# A helical minibinder on a DUF7668 domain

The surface covered by this minibinder ran from a helix bearing aromatic side chains, across several strands and acidic loops, to the target's C-terminus. The target was a DUF7668 domain-containing protein from Kribbella qitaiheensis, and the binder had 76 residues and three helices.

Target sequence: MPVPERFRPLLAHVIDLVAAGDLDGLRRDPRIALSDPDDPLYWVREYPGTVVKLPEEAWEFAEVIIARDDGVTWSVAVDLWTAEEGRSDLILEAEVRQHRDGLVIEVENIHVW

Starting binder: MLRELVPRAMELQRLVKRLYRKLSPEDRTEVFRLKKKLEFERRASRKGKSKEEQLEDIMRDTLEVYREIKRLLRSQ

Co-folded model of the target and the binder:
Amino acid sequence: MPVPERFRPLLAHVIDLVAAGDLDGLRRDPRIALSDPDDPLYWVREYPGTVVKLPEEAWEFAEVIIARDDGVTWSVAVDLWTAEEGRSDLILEAEVRQHRDGLVIEVENIHVW
Amino acid sequence: MLRELVPRAMELQRLVKRLYRKLSPEDRTEVFRLKKKLEFERRASRKGKSKEEQLEDIMRDTLEVYREIKRLLRSQ
């Protein structure tokens, strides 16, 4: 299932922070929760490539893997892109949830799968 | 040795990712649920473990997911 367009701004924002290595930005945003509070960017640092802002074509590969029966919770997977490779083996795994005041996101993993 | 474990873990993860992509949407959902369950359990037991032990646990869980993917691909 493709990622709804309304999710793209929040997902892109998270990915921009990841590309910048901005852990403080990830922690400060009230819309963002980190399942790994200690070292969520570990695999990004270890990965032999430089994560960049997500290009428009990347959305073709983004998936909703699980849409919960509650109608307000989605598990999504978005491939990251690097300057060296284009589409990389790194994946953002996240849970997007519709809240009263807008979307929130839990970043579950950023890793090679 | 962390230097050797990280590249080995990534290599295994890349292999599993490639096989995962061959699954039907329904089978991908099933595998993803298994992966999330293993991640939750691994994080719940992470306290006191060295980084090396954490990587070994990640590799063990990745192999479990790999076996499930292979099982599903064989049944297609």

All structures and binding outcomes described here were computed, and none came from an experiment. Each step introduced mutations into the template, the best binder up to that point, and was compared with it. Mutations always refer to the binder.

## Helix 1 and the target's aromatic patch

The first step combined Met10Ile and Arg21Asn in helix 1. Predicted binding was weaker, and the template stayed. Methionine had reached target Trp43, Glu46, Tyr47 and Val112, whereas the shorter, branched isoleucine touched only Trp43 and Val112. Asn21 lost arginine's salt bridge to target Asp79, and binder Lys17 lost its hydrogen bonds to the target backbone. Either mutation could have been responsible.

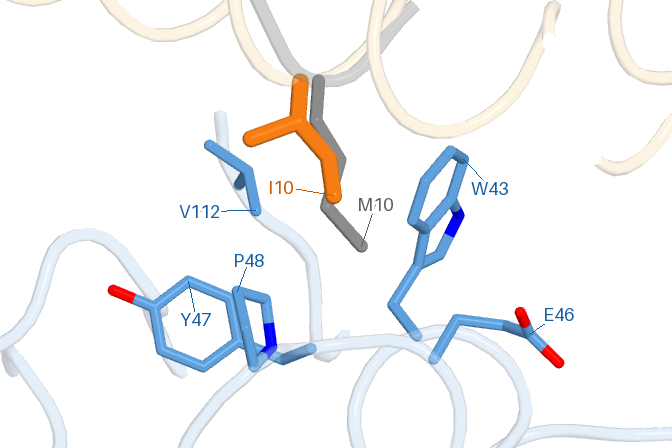
Met10Ile, with the old side chain in gray, the new one in orange, and target Trp43, Glu46, Tyr47 and Val112 in blue. Here and below, any dashes link polar atoms that lie close in one sampled model; the description keeps to bonds found in a majority of the models.

With Val6Thr and Pro7Gly, computed binding went up, and this pair entered the template. Valine had rested against target Glu46. Threonine, similar in shape but carrying a hydroxyl, hydrogen-bonded to target Tyr42 and packed against Tyr42, Trp43 and Glu46. Binder Ala9 also met target Trp43. Position 7 made no lasting contact as either residue, although glycine may have let the helix settle differently.

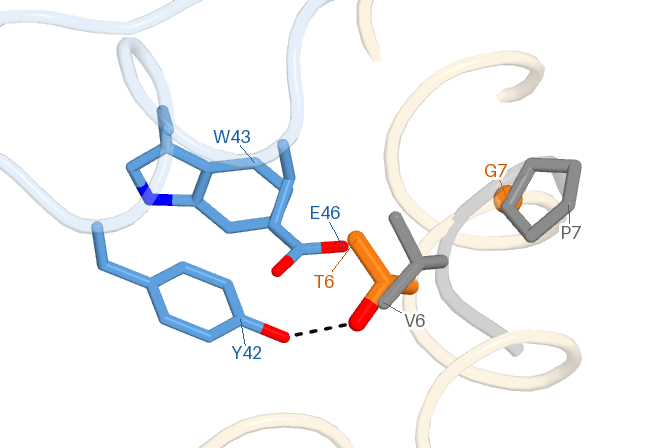
Val6Thr and Pro7Gly beside target Tyr42, Trp43 and Glu46.

Arg21Leu and the helix 3 mutation Lys51Gln were expected to reduce affinity and were dropped. Glutamine lay against target Tyr42 just as lysine had, but leucine could not pair with target Asp79. Both mutations removed a positive charge, a plausible disadvantage against this acidic surface.

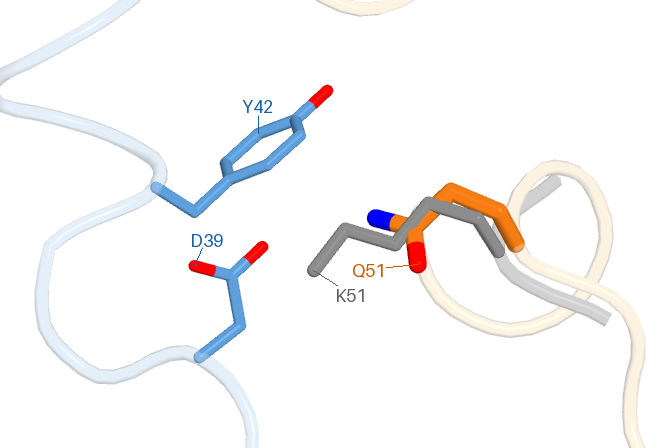
Lys51Gln near target Asp39 and Tyr42.

## The strands, the C-terminal tail and their flanks

Glu39Asn in helix 2, together with Leu55Ala in helix 3, made predicted binding much weaker. The template was unchanged. Asparagine removed a like-charge pairing with target Glu93 but also gave up the hydrogen bond to target Asn109. Alanine was too short to cover target Trp43 as leucine had. Any relief from repulsion was apparently outweighed.

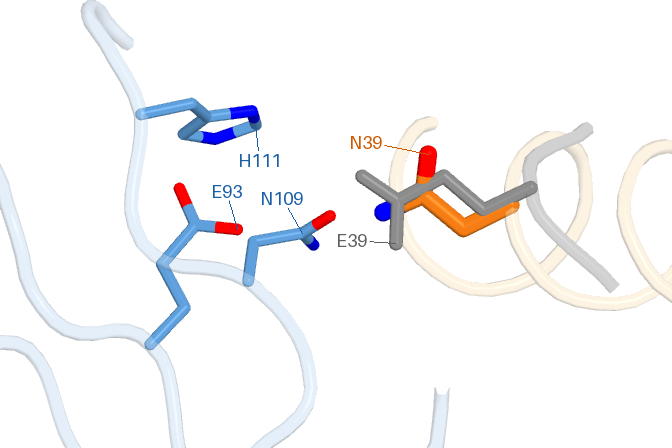
Glu39Asn with target Glu93, Asn109 and His111.

The next step, Gln13Trp with Arg21His in helix 1, was predicted to destabilize the complex greatly and was discarded. Glutamine had touched target Val112, while tryptophan spread across Trp43, His111, Val112 and Trp113. However, binder Val31 lost contact with target Trp113, and His21 made no bridge to target Asp79. The bulky ring may have disturbed neighboring packing, so a larger footprint was no guarantee of improvement.

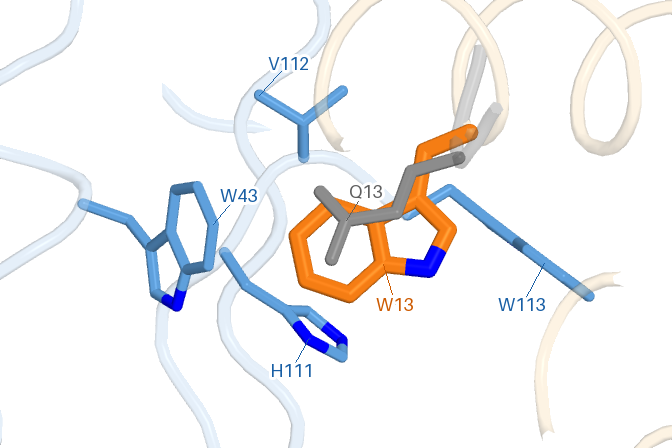
Gln13Trp among target Trp43, His111, Val112 and Trp113.

Computed binding went down sharply with Lys35Tyr in helix 2 and Arg46Lys in the following loop, so neither was kept. Lys46 preserved the salt bridges to target Asp36 and Asp38. Tyr35 hydrogen-bonded to target Glu93 and His111 and still touched Trp113, but it lacked lysine's ionic bond to Glu93. Binder Val31 again left Trp113. The contacts pointed toward position 35, although it was not tested alone.

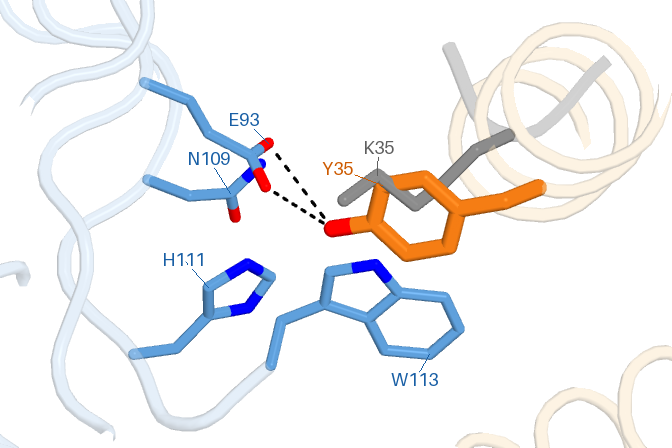
Lys35Tyr beside target Glu93, Asn109, His111 and Trp113.

Tyr20Asp in helix 1 and Arg43Trp in helix 2 were expected to reduce affinity greatly, and the template stood. Tyrosine had packed against target Trp113, and arginine had hydrogen-bonded to target Asn109 and the Glu108 backbone. Neither replacement found a stable partner. The binder shifted on the target, suggesting that one or both original residues had helped hold its orientation.

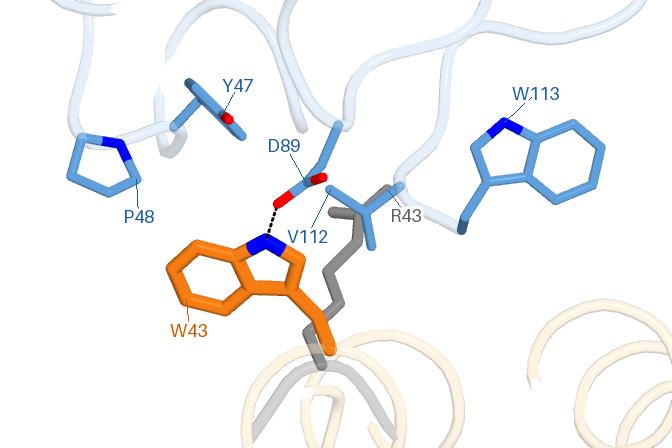
Arg43Trp with target Tyr47, Pro48, Asp89, Val112 and Trp113, with the old binder superimposed on the new pose.

Thr6Lys, paired with Thr29Met in helix 2, also left predicted binding far weaker and was rejected. Lysine gained a salt bridge to target Glu46 but lost threonine's hydrogen bond to Tyr42 and its contact with Trp43. Methionine exchanged a hydrogen bond to the target Ile65 backbone for packing against Ile66. Both long side chains may have fitted poorly where compact ones had sat.

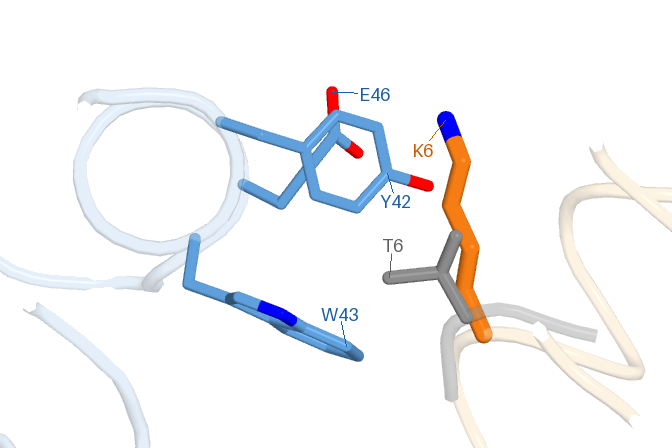
Thr6Lys next to target Tyr42, Trp43 and Glu46.

For Leu2Tyr and Tyr20Pro, both in helix 1, predicted binding was greatly reduced. They were not carried forward. Position 2 only grazed target Tyr42 with either side chain. Proline, like aspartate before it, left position 20 without its contact to target Trp113. Lacking a backbone amide hydrogen, it could also have strained the helix.

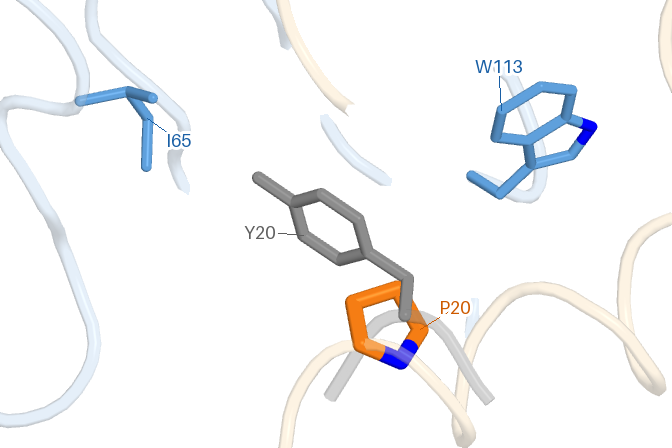
Tyr20Pro near target Ile65 and Trp113.

## The acidic loops and the strand edge

Lys17Leu in helix 1 and Glu39Asp in helix 2 were predicted to stabilize the complex, and both joined the template. Leucine gave up lysine's polar bonds to target Asp89 but packed against Asp89, Ile91 and Trp113. Binder Arg18 now formed a salt bridge to Asp89, so the charge pairing was preserved beside a greasier contact. Asp39 kept the hydrogen bond to target Asn109 and remained near the like-charged Glu93. The contributions of the two mutations could not be separated.

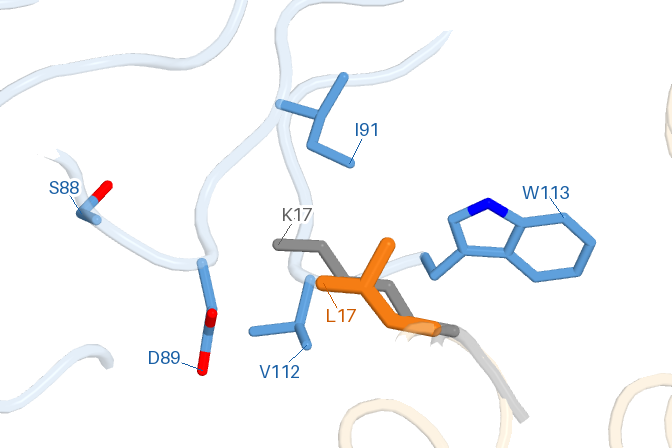
Lys17Leu with target Asp89, Ile91 and Trp113.

Computed binding went down with Thr29Val and Arg33Ile in helix 2, leaving the template as it was. Valine touched target Ile65 but had no hydroxyl for the backbone hydrogen bond. Position 33 hardly reached target Ile66 before or after. Nearby, binder Lys36 lost its links to target Ser75 and Glu95, which may have contributed.

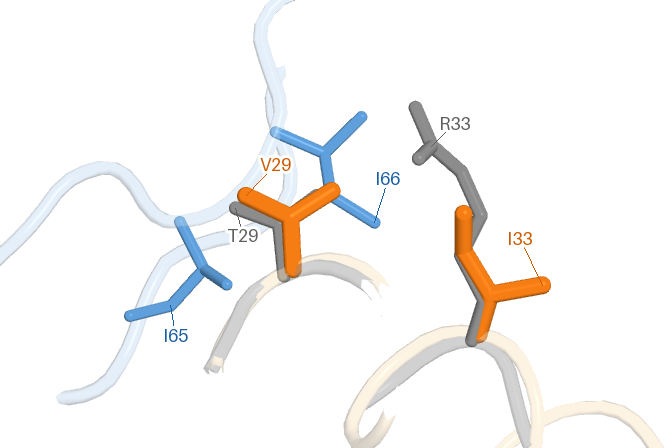
Thr29Val and Arg33Ile facing target Ile65 and Ile66.

Ala9Ile in helix 1, with Thr29Ala, was expected to enhance affinity, and the pair was adopted. Isoleucine offered target Trp43 more hydrophobic surface than alanine had. Ala29 only skimmed target Ile65 and Ile66, so the backbone hydrogen bond was evidently dispensable in this combination. Binder Gln13 and Phe32 gained contact with target Trp113, and binder Leu55 with target Tyr42, suggesting a snugger overall fit.

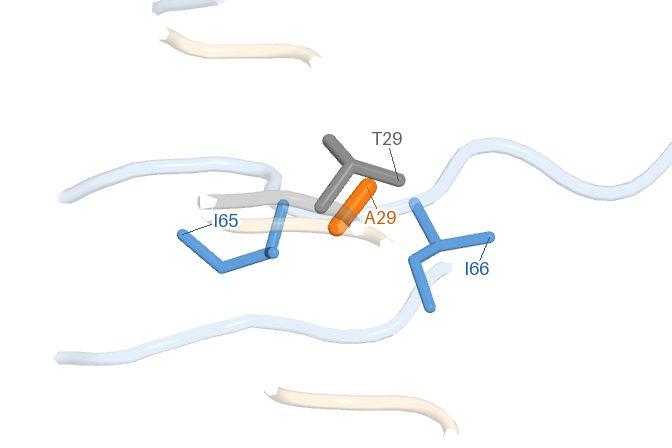
Thr29Ala opposite target Ile65 and Ile66.

## The border of the target's Trp113 site

Predicted binding was far weaker with Thr6Asn and Arg21Met, and neither was retained. Asparagine hydrogen-bonded to target Tyr42 and Glu46 but no longer packed against the latter, while methionine lost the bridge to target Asp79. Farther off, binder Phe32 left target Trp113 and binder Arg43 lost its bond to target Asn109. These scattered losses suggested a subtly altered fit.

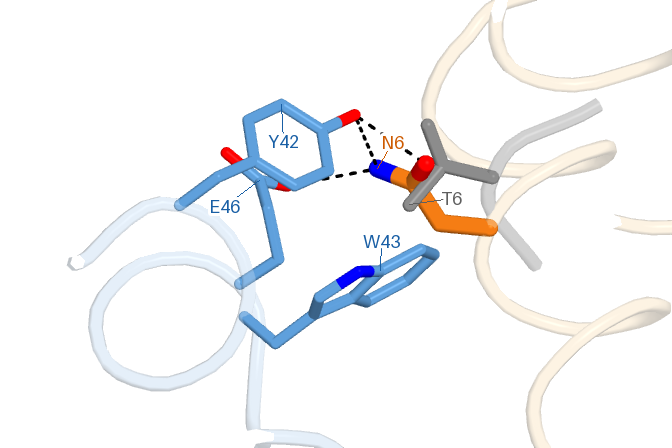
Thr6Asn beside target Tyr42, Trp43 and Glu46.

The conservative pair Leu17Ile and Arg21Lys was predicted to destabilize the complex and was set aside. Lysine kept both the salt bridge to target Asp79 and the proximity to the like-charged Arg87. Isoleucine still touched target Ile91 and Trp113 but missed Asp89, perhaps because it branches closer to the backbone than leucine.

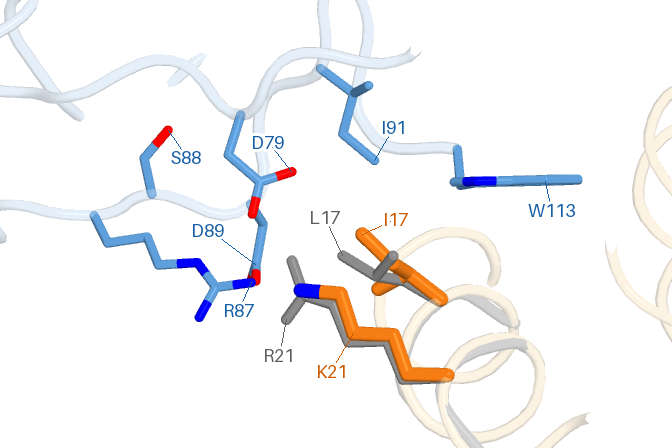
Leu17Ile and Arg21Lys with target Asp79, Arg87, Asp89, Ile91 and Trp113.

Gln13Glu and the helix 2 mutation Lys36Leu drove computed binding far down, so the template remained. Glutamate still packed against target Val112 and Trp113 but lacked the amide with which glutamine had hydrogen-bonded to the Val112 backbone. Leucine merely touched target Glu108, whereas lysine had bridged Glu95 and Glu108 and hydrogen-bonded to Ser75. Together they made the binder more negative, probably a poor match for this surface.

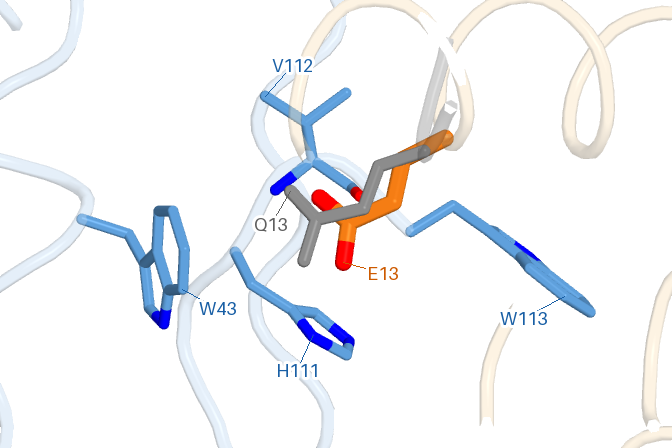
Gln13Glu with target Trp43, His111, Val112 and Trp113.

With Arg21Glu and, in helix 2, Val31Leu, predicted binding was essentially unchanged, and the template was kept. Leucine packed against target Trp113 as valine had. Glutamate lost the bridge to target Asp79, though arginine's repulsion with target Arg87 disappeared too. Leu31, or a new salt bridge from binder Lys51 to target Asp39, may have compensated. The bridge to Asp79 therefore did not appear essential, and its loss might not explain the earlier declines.

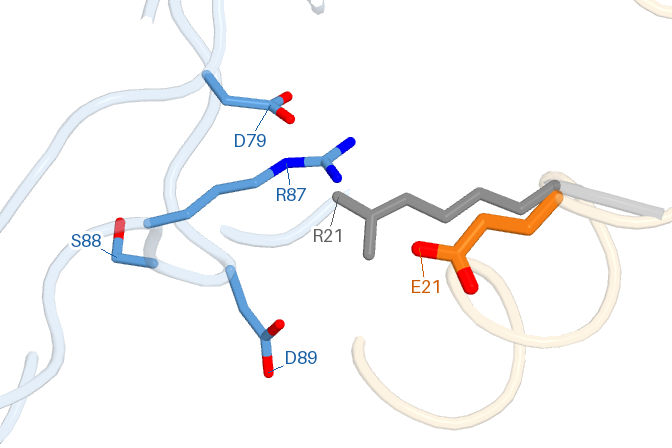
Arg21Glu near target Asp79, Arg87, Ser88 and Asp89.

Arg28Ser and Phe32Leu in helix 2 were expected to reduce affinity substantially and were discarded. Serine could not reproduce arginine's salt bridge to target Glu63. Phenylalanine had spanned target Ile65, Glu93 and Trp113, but leucine reached only Ile65. Binder Val31 also lost Trp113, consistent with a loosening of the packing around that ring.

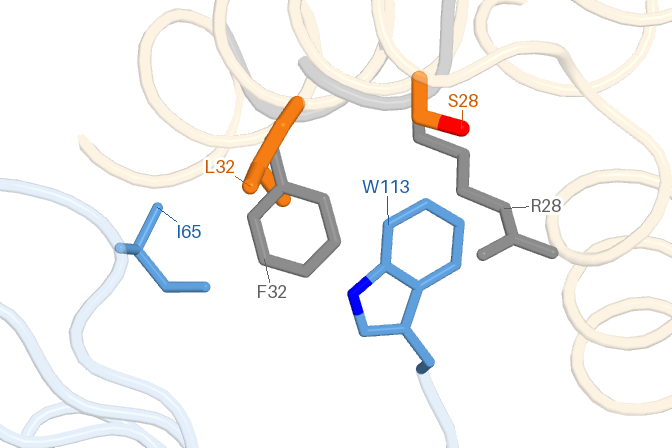
Phe32Leu and Arg28Ser with target Ile65 and Trp113, with the old binder superimposed on the new pose.

Leu17Ala and Arg33Lys gave weaker predicted binding and were not adopted. Lys33 settled against target Ile66, which arginine had scarcely reached. Alanine kept contact with target Trp113 but fell short of Asp89 and Ile91. As with isoleucine, the result suggested that leucine's reach suited this site.

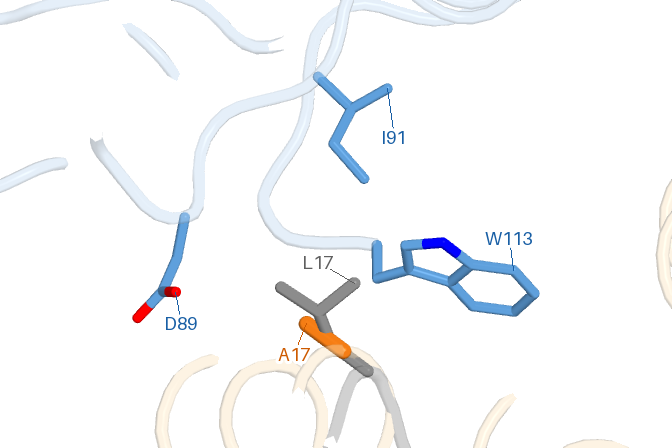
Leu17Ala facing target Asp89, Ile91 and Trp113.

## The whole interface

The best design carried Val6Thr, Pro7Gly, Ala9Ile, Lys17Leu, Thr29Ala and Glu39Asp. Its predicted binding was far stronger than that of the starting binder, and its interface was modelled with confidence.

Final binder: MLRELTGRIMELQRLVLRLYRKLSPEDRAEVFRLKKKLDFERRASRKGKSKEEQLEDIMRDTLEVYREIKRLLRSQ

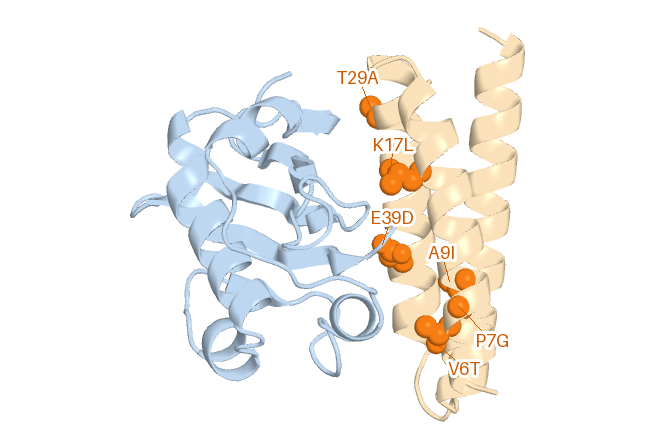
The final complex, with the target in pale blue, the binder in pale orange and side chains that differ from the start as orange spheres.

Because mutations came in pairs, the preferences at individual positions remained inferences. The predictions favored close packing around two target tryptophans. Trp113 was enclosed by binder Gln13, Val16, Leu17, Tyr20, Val31, Phe32, Lys35 and Val65, with leucine preferred at 17, aromatic rings at 20 and 32, and a neutral amide at 13. Trp43 was covered by binder Thr6, Ile9, Met10, Leu55 and Ile58. That patch suited sizeable aliphatic side chains, with a compact hydroxyl-bearing residue at position 6 to bond with target Tyr42.

Around these sites, the predictions favored positive side chains facing the target's acids: binder Arg14 and Arg18 at Asp89, Arg28 at Glu63, Lys35 at Glu93, Lys36 at Glu95 and Glu108, and Arg46 at Asp36 and Asp38. Binder Asp39 and Arg43 supplied hydrogen bonds to target Asn109. Alanine sufficed at binder position 29, and the requirement at 21 remained unsettled.

The computed results argued against bulky rings at binder positions 13, 35 and 43, proline or aspartate at 20, shortening the side chains that covered the tryptophans, and removing the positive charges at 28, 35 and 36.